# Substitutions in an antibody Fv against a Nitratireductor DUF2019 protein

Target, a DUF2019 domain-containing protein from Nitratireductor (possibly one domain of it): MMTRRKNNAPVDEMLQRFIELSLTQHEALLYLETGPYNRAYMKIKKLVEELEARPGDQRHALIELFDHDNPQVRLNAAKHAHPLYPDKAIQIVQSIIDAKALPQEVYAKDVLSFLMYGPRFGRR

Starting Fv: VH: QVELVQSGAEVKKPGESLKISCKGSGYGEDILVVGWVRQAPGKGLEWMGIINLVRSAARYSPSFQGQVTISADKSISTAYLQWSSLKASDTAMYYCATMTEDMLILGYWGQGTLVTVSS VL: DIALTQPASVSGSPGQSITISCTGTSSEISDLDMLSWYQQHPGKAPKLMIYDVSKRLSGVSNRFSGSKSGNTASLTISGLQAEDEADYYCSSNMGGGNSIVFGGGTKLTVL

Modelled complex:
Amino acid sequence: MMTRRKNNAPVDEMLQRFIELSLTQHEALLYLETGPYNRAYMKIKKLVEELEARPGDQRHALIELFDHDNPQVRLNAAKHAHPLYPDKAIQIVQSIIDAKALPQEVYAKDVLSFLMYGPRFGRR
Amino acid sequence: QVELVQSGAEVKKPGESLKISCKGSGYGEDILVVGWVRQAPGKGLEWMGIINLVRSAARYSPSFQGQVTISADKSISTAYLQWSSLKASDTAMYYCATMTEDMLILGYWGQGTLVTVSS
Amino acid sequence: DIALTQPASVSGSPGQSITISCTGTSSEISDLDMLSWYQQHPGKAPKLMIYDVSKRLSGVSNRFSGSKSGNTASLTISGLQAEDEADYYCSSNMGGGNSIVFGGGTKLTVL
Repeated sequence: MMTRRKNNAPVDEMLQRFIELSLTQHEALLYLETGPYNRAYMKIKKLVEELEARPGDQRHALIELFDHDNPQVRLNAAKHAHPLYPDKAIQIVQSIIDAKALPQEVYAKDVLSFLMYGPRFGRR
Repeated sequence: QVELVQSGAEVKKPGESLKISCKGSGYGEDILVVGWVRQAPGKGLEWMGIINLVRSAARYSPSFQGQVTISADKSISTAYLQWSSLKASDTAMYYCATMTEDMLILGYWGQGTLVTVSS
Repeated sequence: DIALTQPASVSGSPGQSITISCTGTSSEISDLDMLSWYQQHPGKAPKLMIYDVSKRLSGVSNRFSGSKSGNTASLTISGLQAEDEADYYCSSNMGGGNSIVFGGGTKLTVL
């Protein structure tokens, strides 16, 4: 029998899952594992879409992750919270760059460019 | 915009070594990650592996592990694909491609380097 | 690991719509969620057309559309034109480990 996932999971559990997926991405970047990285990316996207659909737009909860120890967690939180907190999100991404947080420093520059100027890929 | 310019076509004999290059350039952009794709004559696309130019760290698909060497020189934004001993079955077009900013998909492609290995 | 199966060829007349399929070996939605489509004209490098199943790159004609149902992704080209004659490859970046997977390619002929 298939176990169905409920759309009403507590926000705290969703944040824990967001952390776990972000940590999976961190490990995948260390080893250049494109599959695991991209699978986690899509799962994070779906999770954030569920947060957004909740009453009051529960993406605001991602702010709780802005001081997480792991730079990939912070980078993902800032990226996805940016529509609600653009200045704060940019500050978090810039702090990752300034701290030279490997390996995320490289991708944080790409994220910063996207947040400031929009997508460059195939758009010029 | 990003441009990937590859070294010219090569005609080699079995047993010879070869190193081909992929140089990236673009206004306001660093080339961070380069992937290599093989296409044998009349055949489809095959993933070979990837390198992070910043760390000079390479990772290979299982089919190509031990068959080629992927390397980079960050100072000139260049990735390399190298064989120590070519085989006739290495005859193919070789493309480099850079990954997109945050999704690791092959957004920009070089023009290709044709490698012909024959007696 | 995922394998992507495409028909070897498809054909159509100018103005028609055609669909190229790309079938995975797994029914899990995450396996095809980052499916891309590349167009390759003879003697040219592949060009990314569609990513994330259905997202068109800027500058790609809206005659090109992508979709997914179950373990099959589809590229649909409407208003077929002569310049659409090319090879088309699907690709998944969701393969195991450090593998990007390409389908075998489909030759589109415009009659």

The modelled site was mostly helical, comprising target residues from L29 to K46, K79, and residues from L102 to R124. It mixed aromatic and aliphatic side chains with polar and basic ones. Numbering runs sequentially along each chain and follows no antibody scheme.

All structures and outcomes were computed, and none was checked by experiment. Each step was compared with the reference, the best design up to that point. The first reference was the starting Fv, which had no reliable placement on the target.

## Step 1: heavy-chain R55→W

With R55→W in CDR-H2, predicted affinity decreased. A flexible, positive side chain became a bulky aromatic one, but neither version docked convincingly, so no contacts explained the result. The arginine was retained.

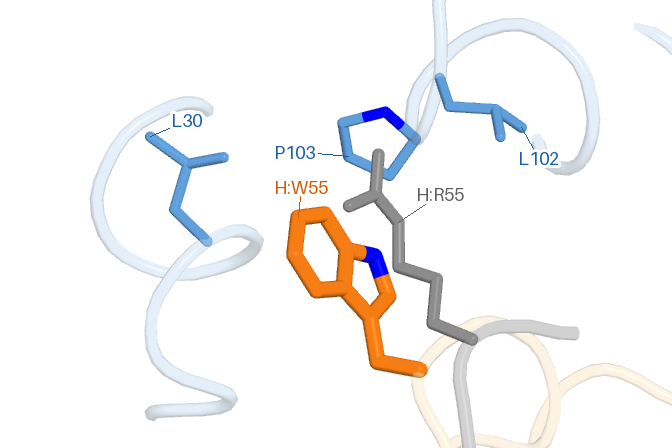
Heavy-chain R55→W with target L30, L102 and P103, showing the old side chain in gray, the new one in orange and target residues in blue. The close-ups each come from a single predicted structure, whose polar contacts are dashed; only those that persist from model to model count as bonds in the text.

## Step 2: heavy-chain Y108→V, light-chain S30→T/D33→E

Combining Y108→V in CDR-H3 with S30→T/D33→E in CDR-L1 left predicted affinity about the same. Unlike the reference, this variant had definable contacts. Heavy-chain V108 rested against target F121, while light-chain E33 lay against target M42 and formed a salt bridge with K46. Light-chain T30 made no consistent contact. Why these interactions brought no advantage was unclear, and the set was dropped.

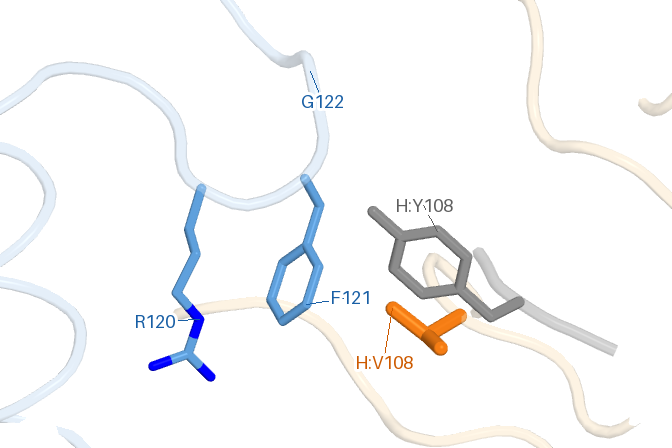
Heavy-chain Y108→V with target R120, F121 and G122.

## Step 3: heavy-chain I105→R

The predicted effect of I105→R in CDR-H3 was negative. It replaced a branched hydrophobic side chain with a long, charged one. With no dependable complex before or after, the cause remained unknown, and the isoleucine stayed.

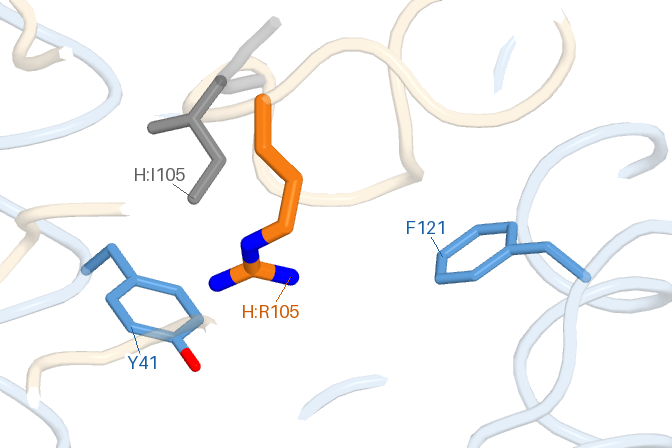
Heavy-chain I105→R with target Y41 and F121.

## Step 4: heavy-chain L32→R

L32→R in CDR-H1 was expected to reduce affinity and was discarded. This also put a positive charge at a hydrophobic position, and placement was again too uncertain to supply a reason.

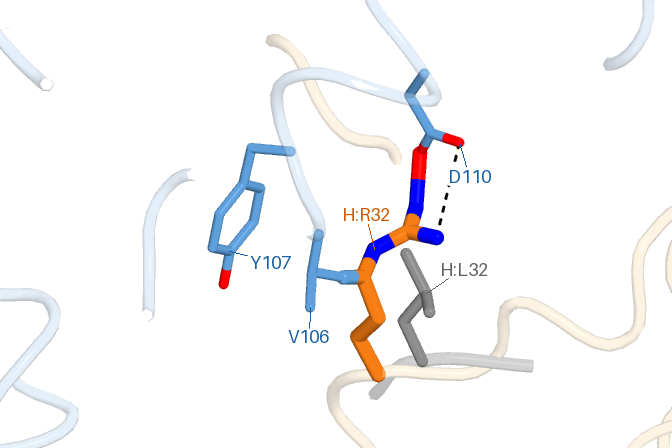
Heavy-chain L32→R with target V106, Y107 and D110.

## Step 5: heavy-chain T100→G/M103→Q, light-chain M34→L/N98→Q

Heavy-chain T100→G/M103→Q with light-chain M34→L/N98→Q gave a predicted loss. The set added a flexible glycine and a polar amide to CDR-H3, with milder changes in CDR-L1 and CDR-L3. There were no trustworthy contacts to compare, and none of the four was kept.

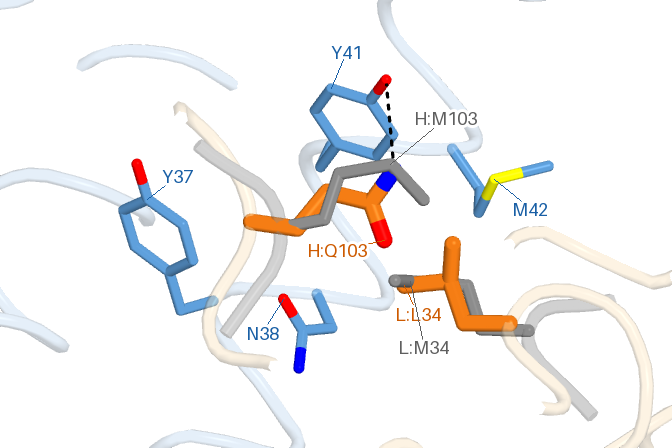
Light-chain M34→L and heavy-chain M103→Q with target Y37, N38, Y41 and M42.

## Step 6: heavy-chain L104→F

L104→F in CDR-H3 was expected to enhance affinity, and this variant became the reference. The previously unplaced Fv now adopted a defined position. Heavy-chain F104 nestled against target L29, T34 and Y37, and its backbone hydrogen-bonded to target N38. Leucine and phenylalanine are both hydrophobic, so the benefit probably came from the larger, flat ring fitting this patch more fully.

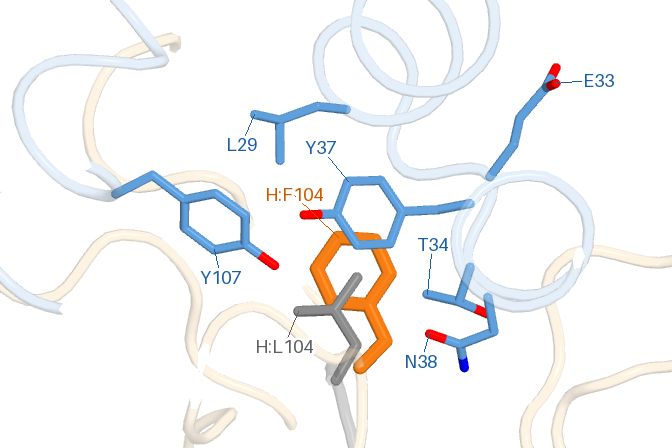
Heavy-chain L104→F with target L29, E33, T34, Y37, N38 and Y107.

## Step 7: heavy-chain E101→M/F104→T, light-chain D52→K/N98→H

The variant with heavy-chain E101→M/F104→T and light-chain D52→K/N98→H was expected to be a weaker binder and was set aside. In the reference, light-chain D52 touched target M42 and formed a salt bridge with K45, light-chain N98 met target E33, and heavy-chain E101 had no lasting contact. The variant could no longer be placed reliably. Removing the heavy-chain F104 ring and reversing a charge beside a target lysine were both plausible causes, but neither was tested alone.

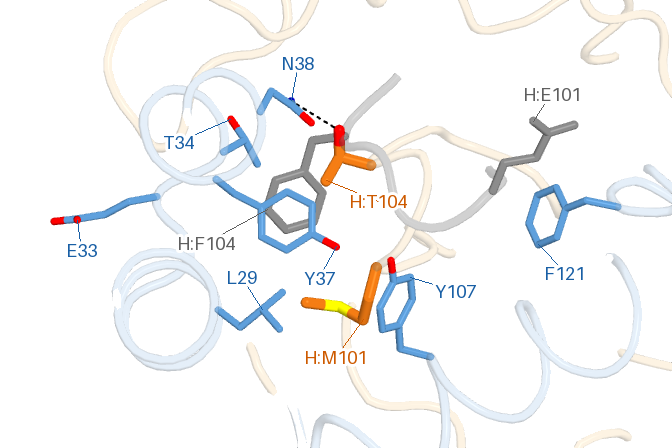
Heavy-chain E101→M/F104→T with target L29, E33, T34, Y37, N38, Y107 and F121.

## Step 8: light-chain N93→Y

N93→Y in CDR-L3 produced a large predicted loss, leaving the reference unchanged. The asparagine had hydrogen-bonded to target N38 and shared a backbone-to-backbone hydrogen bond with target G35. With tyrosine, the Fv lost its defined position. The ring was probably too bulky for a close polar junction that suited a small amide.

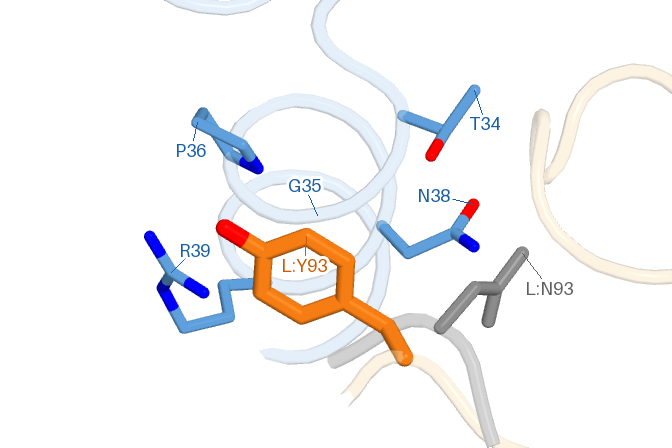
Light-chain N93→Y with target T34, G35, P36, N38 and R39, the variant overlaid on the earlier design's pose.

## Step 9: heavy-chain M99→P/E101→F, light-chain I100→Y

With heavy-chain M99→P/E101→F and light-chain I100→Y, predicted affinity increased, and all three entered the reference. Heavy-chain F101 reached target V106 and Y107, where the glutamate had made no consistent contact. Heavy-chain position 99 remained without a regular partner, and light-chain Y100 grazed target T34, which the isoleucine had not.

Elsewhere, light-chain D33 and Y51 gained contacts with target M42 and P119, respectively, while heavy-chain V54 left target L102. An aromatic ring on a hydrophobic surface offered a likely explanation, though its share could not be separated.

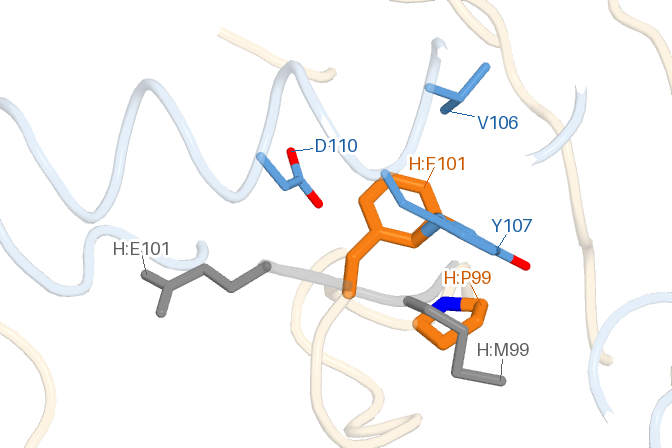
Heavy-chain M99→P/E101→F with target V106, Y107 and D110, the old binder overlaid on the new pose.

## Step 10: heavy-chain D30→T/F101→P, light-chain S99→P

Heavy-chain D30→T/F101→P with light-chain S99→P had a negative predicted effect and was not adopted. Heavy-chain P101 contacted target Y107 and D110 in place of V106 and Y107. Heavy-chain T30 brushed only target V106, whereas the aspartate had also brushed K109. Light-chain P99 sat more firmly on target T34 than serine had, but light-chain Y51 lost target P119. Losing the aromatic ring or constraining the loops with prolines may have been responsible.

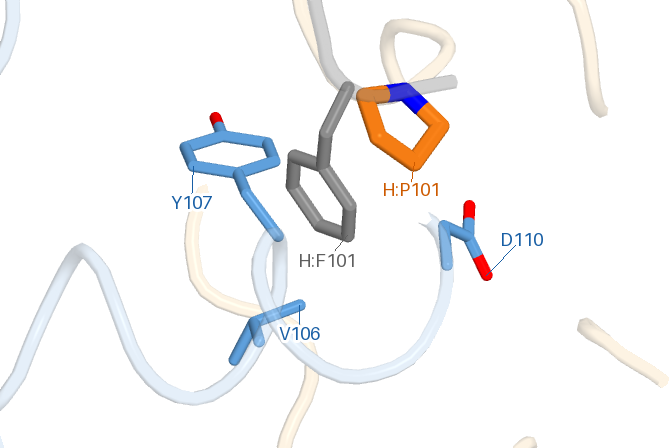
Heavy-chain F101→P with target V106, Y107 and D110.

## Step 11: heavy-chain N52→E/A57→V/M103→N, light-chain L57→P

Heavy-chain N52→E/A57→V/M103→N with light-chain L57→P gave a large predicted gain and became the reference. In CDR-H2, E52 kept the asparagine's contact with target L32, added V106 and hydrogen-bonded to Y107, plausibly through its longer reach. Heavy-chain V57 skimmed target L30, Y31 and L32, where alanine had skimmed only L32. Heavy-chain N103 preserved a backbone hydrogen bond to target N38 and contact with Y41, and light-chain P57 stayed against target F121.

The Fv also shifted. Heavy-chain E29 gained a salt bridge with target R120, heavy-chain V54 met target V106, and heavy-chain R55 hydrogen-bonded to the target L29 backbone. Heavy-chain L32 and F101 lost target P103 and V106, respectively, and light-chain Y51 lost target P119. The gain may have reflected this overall reseating and could not be assigned to one substitution.

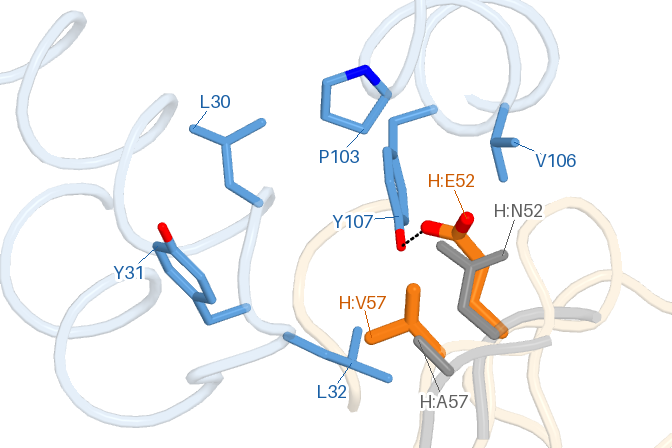
Heavy-chain N52→E/A57→V with target L30, Y31, L32, P103, V106 and Y107, the old binder overlaid on the new pose.

## Step 12: light-chain I29→E

The predicted effect of I29→E in CDR-L1 was roughly neutral, and the isoleucine was retained. Neither side chain consistently touched the target, which may explain the tolerance. Elsewhere, heavy-chain V33 gained contact with target Y107 as light-chain M94 lost target M42.

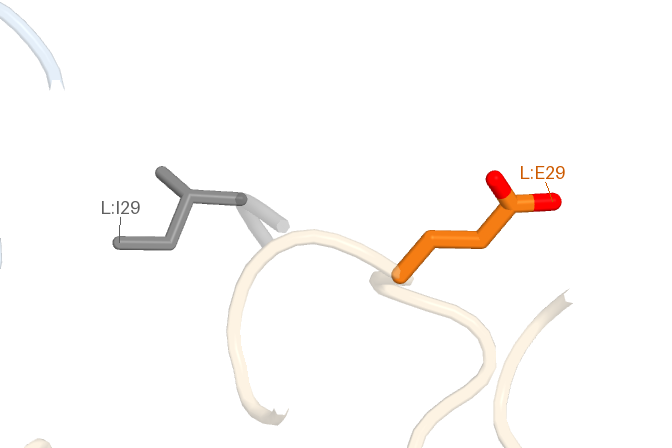
Light-chain I29→E, the old binder overlaid on the new pose, with no target residue near enough to draw.

## Step 13: light-chain P57→F

P57→F in CDR-L2 made little difference to predicted affinity and was not kept. The phenylalanine did not maintain the proline's contact with target F121, and light-chain L48 and Y51 lost that residue too. The salt bridge between heavy-chain E29 and target R120 also disappeared, suggesting that these contacts near the target's C-terminus contributed little.

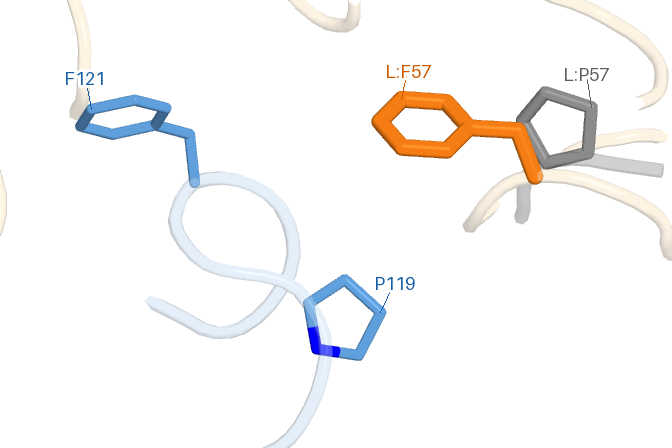
Light-chain P57→F with target P119 and F121.

## Step 14: heavy-chain D102→E, light-chain S58→I/Y100→H

With heavy-chain D102→E and light-chain S58→I/Y100→H, predicted affinity was essentially unchanged, so the reference stood. Heavy-chain E102 kept the salt bridge with target K79 but traded hydrogen bonds to Y37 and Y41 for packing against Y41 and K79. Light-chain I58 retained contact with target G122, adding R124 and a backbone-to-backbone hydrogen bond with F121. Light-chain H100, like the tyrosine, only grazed target T34. Gains and losses may have cancelled.

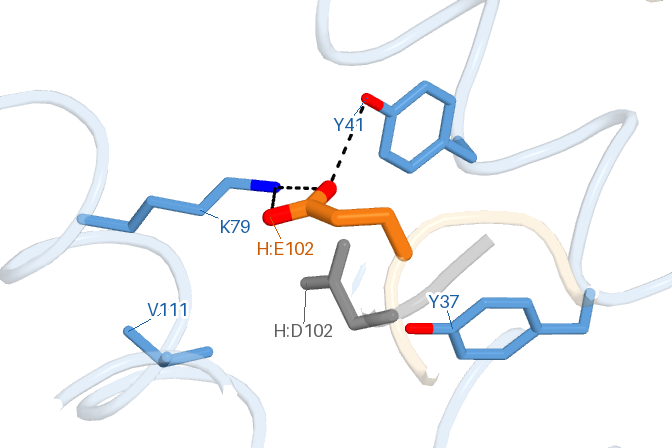
Heavy-chain D102→E with target Y37, Y41, K79 and V111.

## Final design

The best design came from step 11 and carried heavy-chain N52→E/A57→V/M99→P/E101→F/M103→N/L104→F and light-chain L57→P/I100→Y. It had a confidently modelled interface and was expected to be a much stronger binder than the starting Fv.

Final Fv: VH: QVELVQSGAEVKKPGESLKISCKGSGYGEDILVVGWVRQAPGKGLEWMGIIELVRSVARYSPSFQGQVTISADKSISTAYLQWSSLKASDTAMYYCATPTFDNFILGYWGQGTLVTVSS VL: DIALTQPASVSGSPGQSITISCTGTSSEISDLDMLSWYQQHPGKAPKLMIYDVSKRPSGVSNRFSGSKSGNTASLTISGLQAEDEADYYCSSNMGGGNSYVFGGGTKLTVL

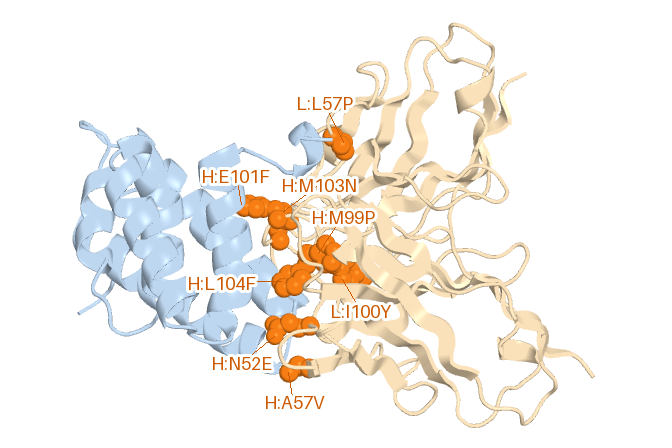
The whole final complex, with the target pale blue, the binder pale orange and side chains that differ from the start as orange spheres.

## What the predictions favored

The clearest preferences were an aromatic ring at heavy-chain 104, which ended up against target L29, L32, T34, Y37 and Y107, and a small amide at light-chain 93, bonded to target N38. Backbone hydrogen bonds from CDR-H3 and CDR-L3 to target Y37, N38 and R39 surrounded this core, with light-chain M34 and M94 covering target M42. Heavy-chain E52, bonded to target Y107, and heavy-chain F101, finally against target F114, were favored only within combined substitutions.

Charges were complementary in the final model. Heavy-chain D102 and light-chain D33 paired with target K79 and K46, respectively, and glutamate made the same salt bridges in neutral combinations. Heavy-chain R59 paired with target E33.

The predictions argued most strongly against tyrosine at light-chain 93 and, in the starting Fv, also disfavored tryptophan at heavy-chain 55 and arginine at heavy-chain 32 or 105. Sets that removed heavy-chain F101 or F104 gave predicted losses, while adding or removing contacts around target F121 appeared to matter little.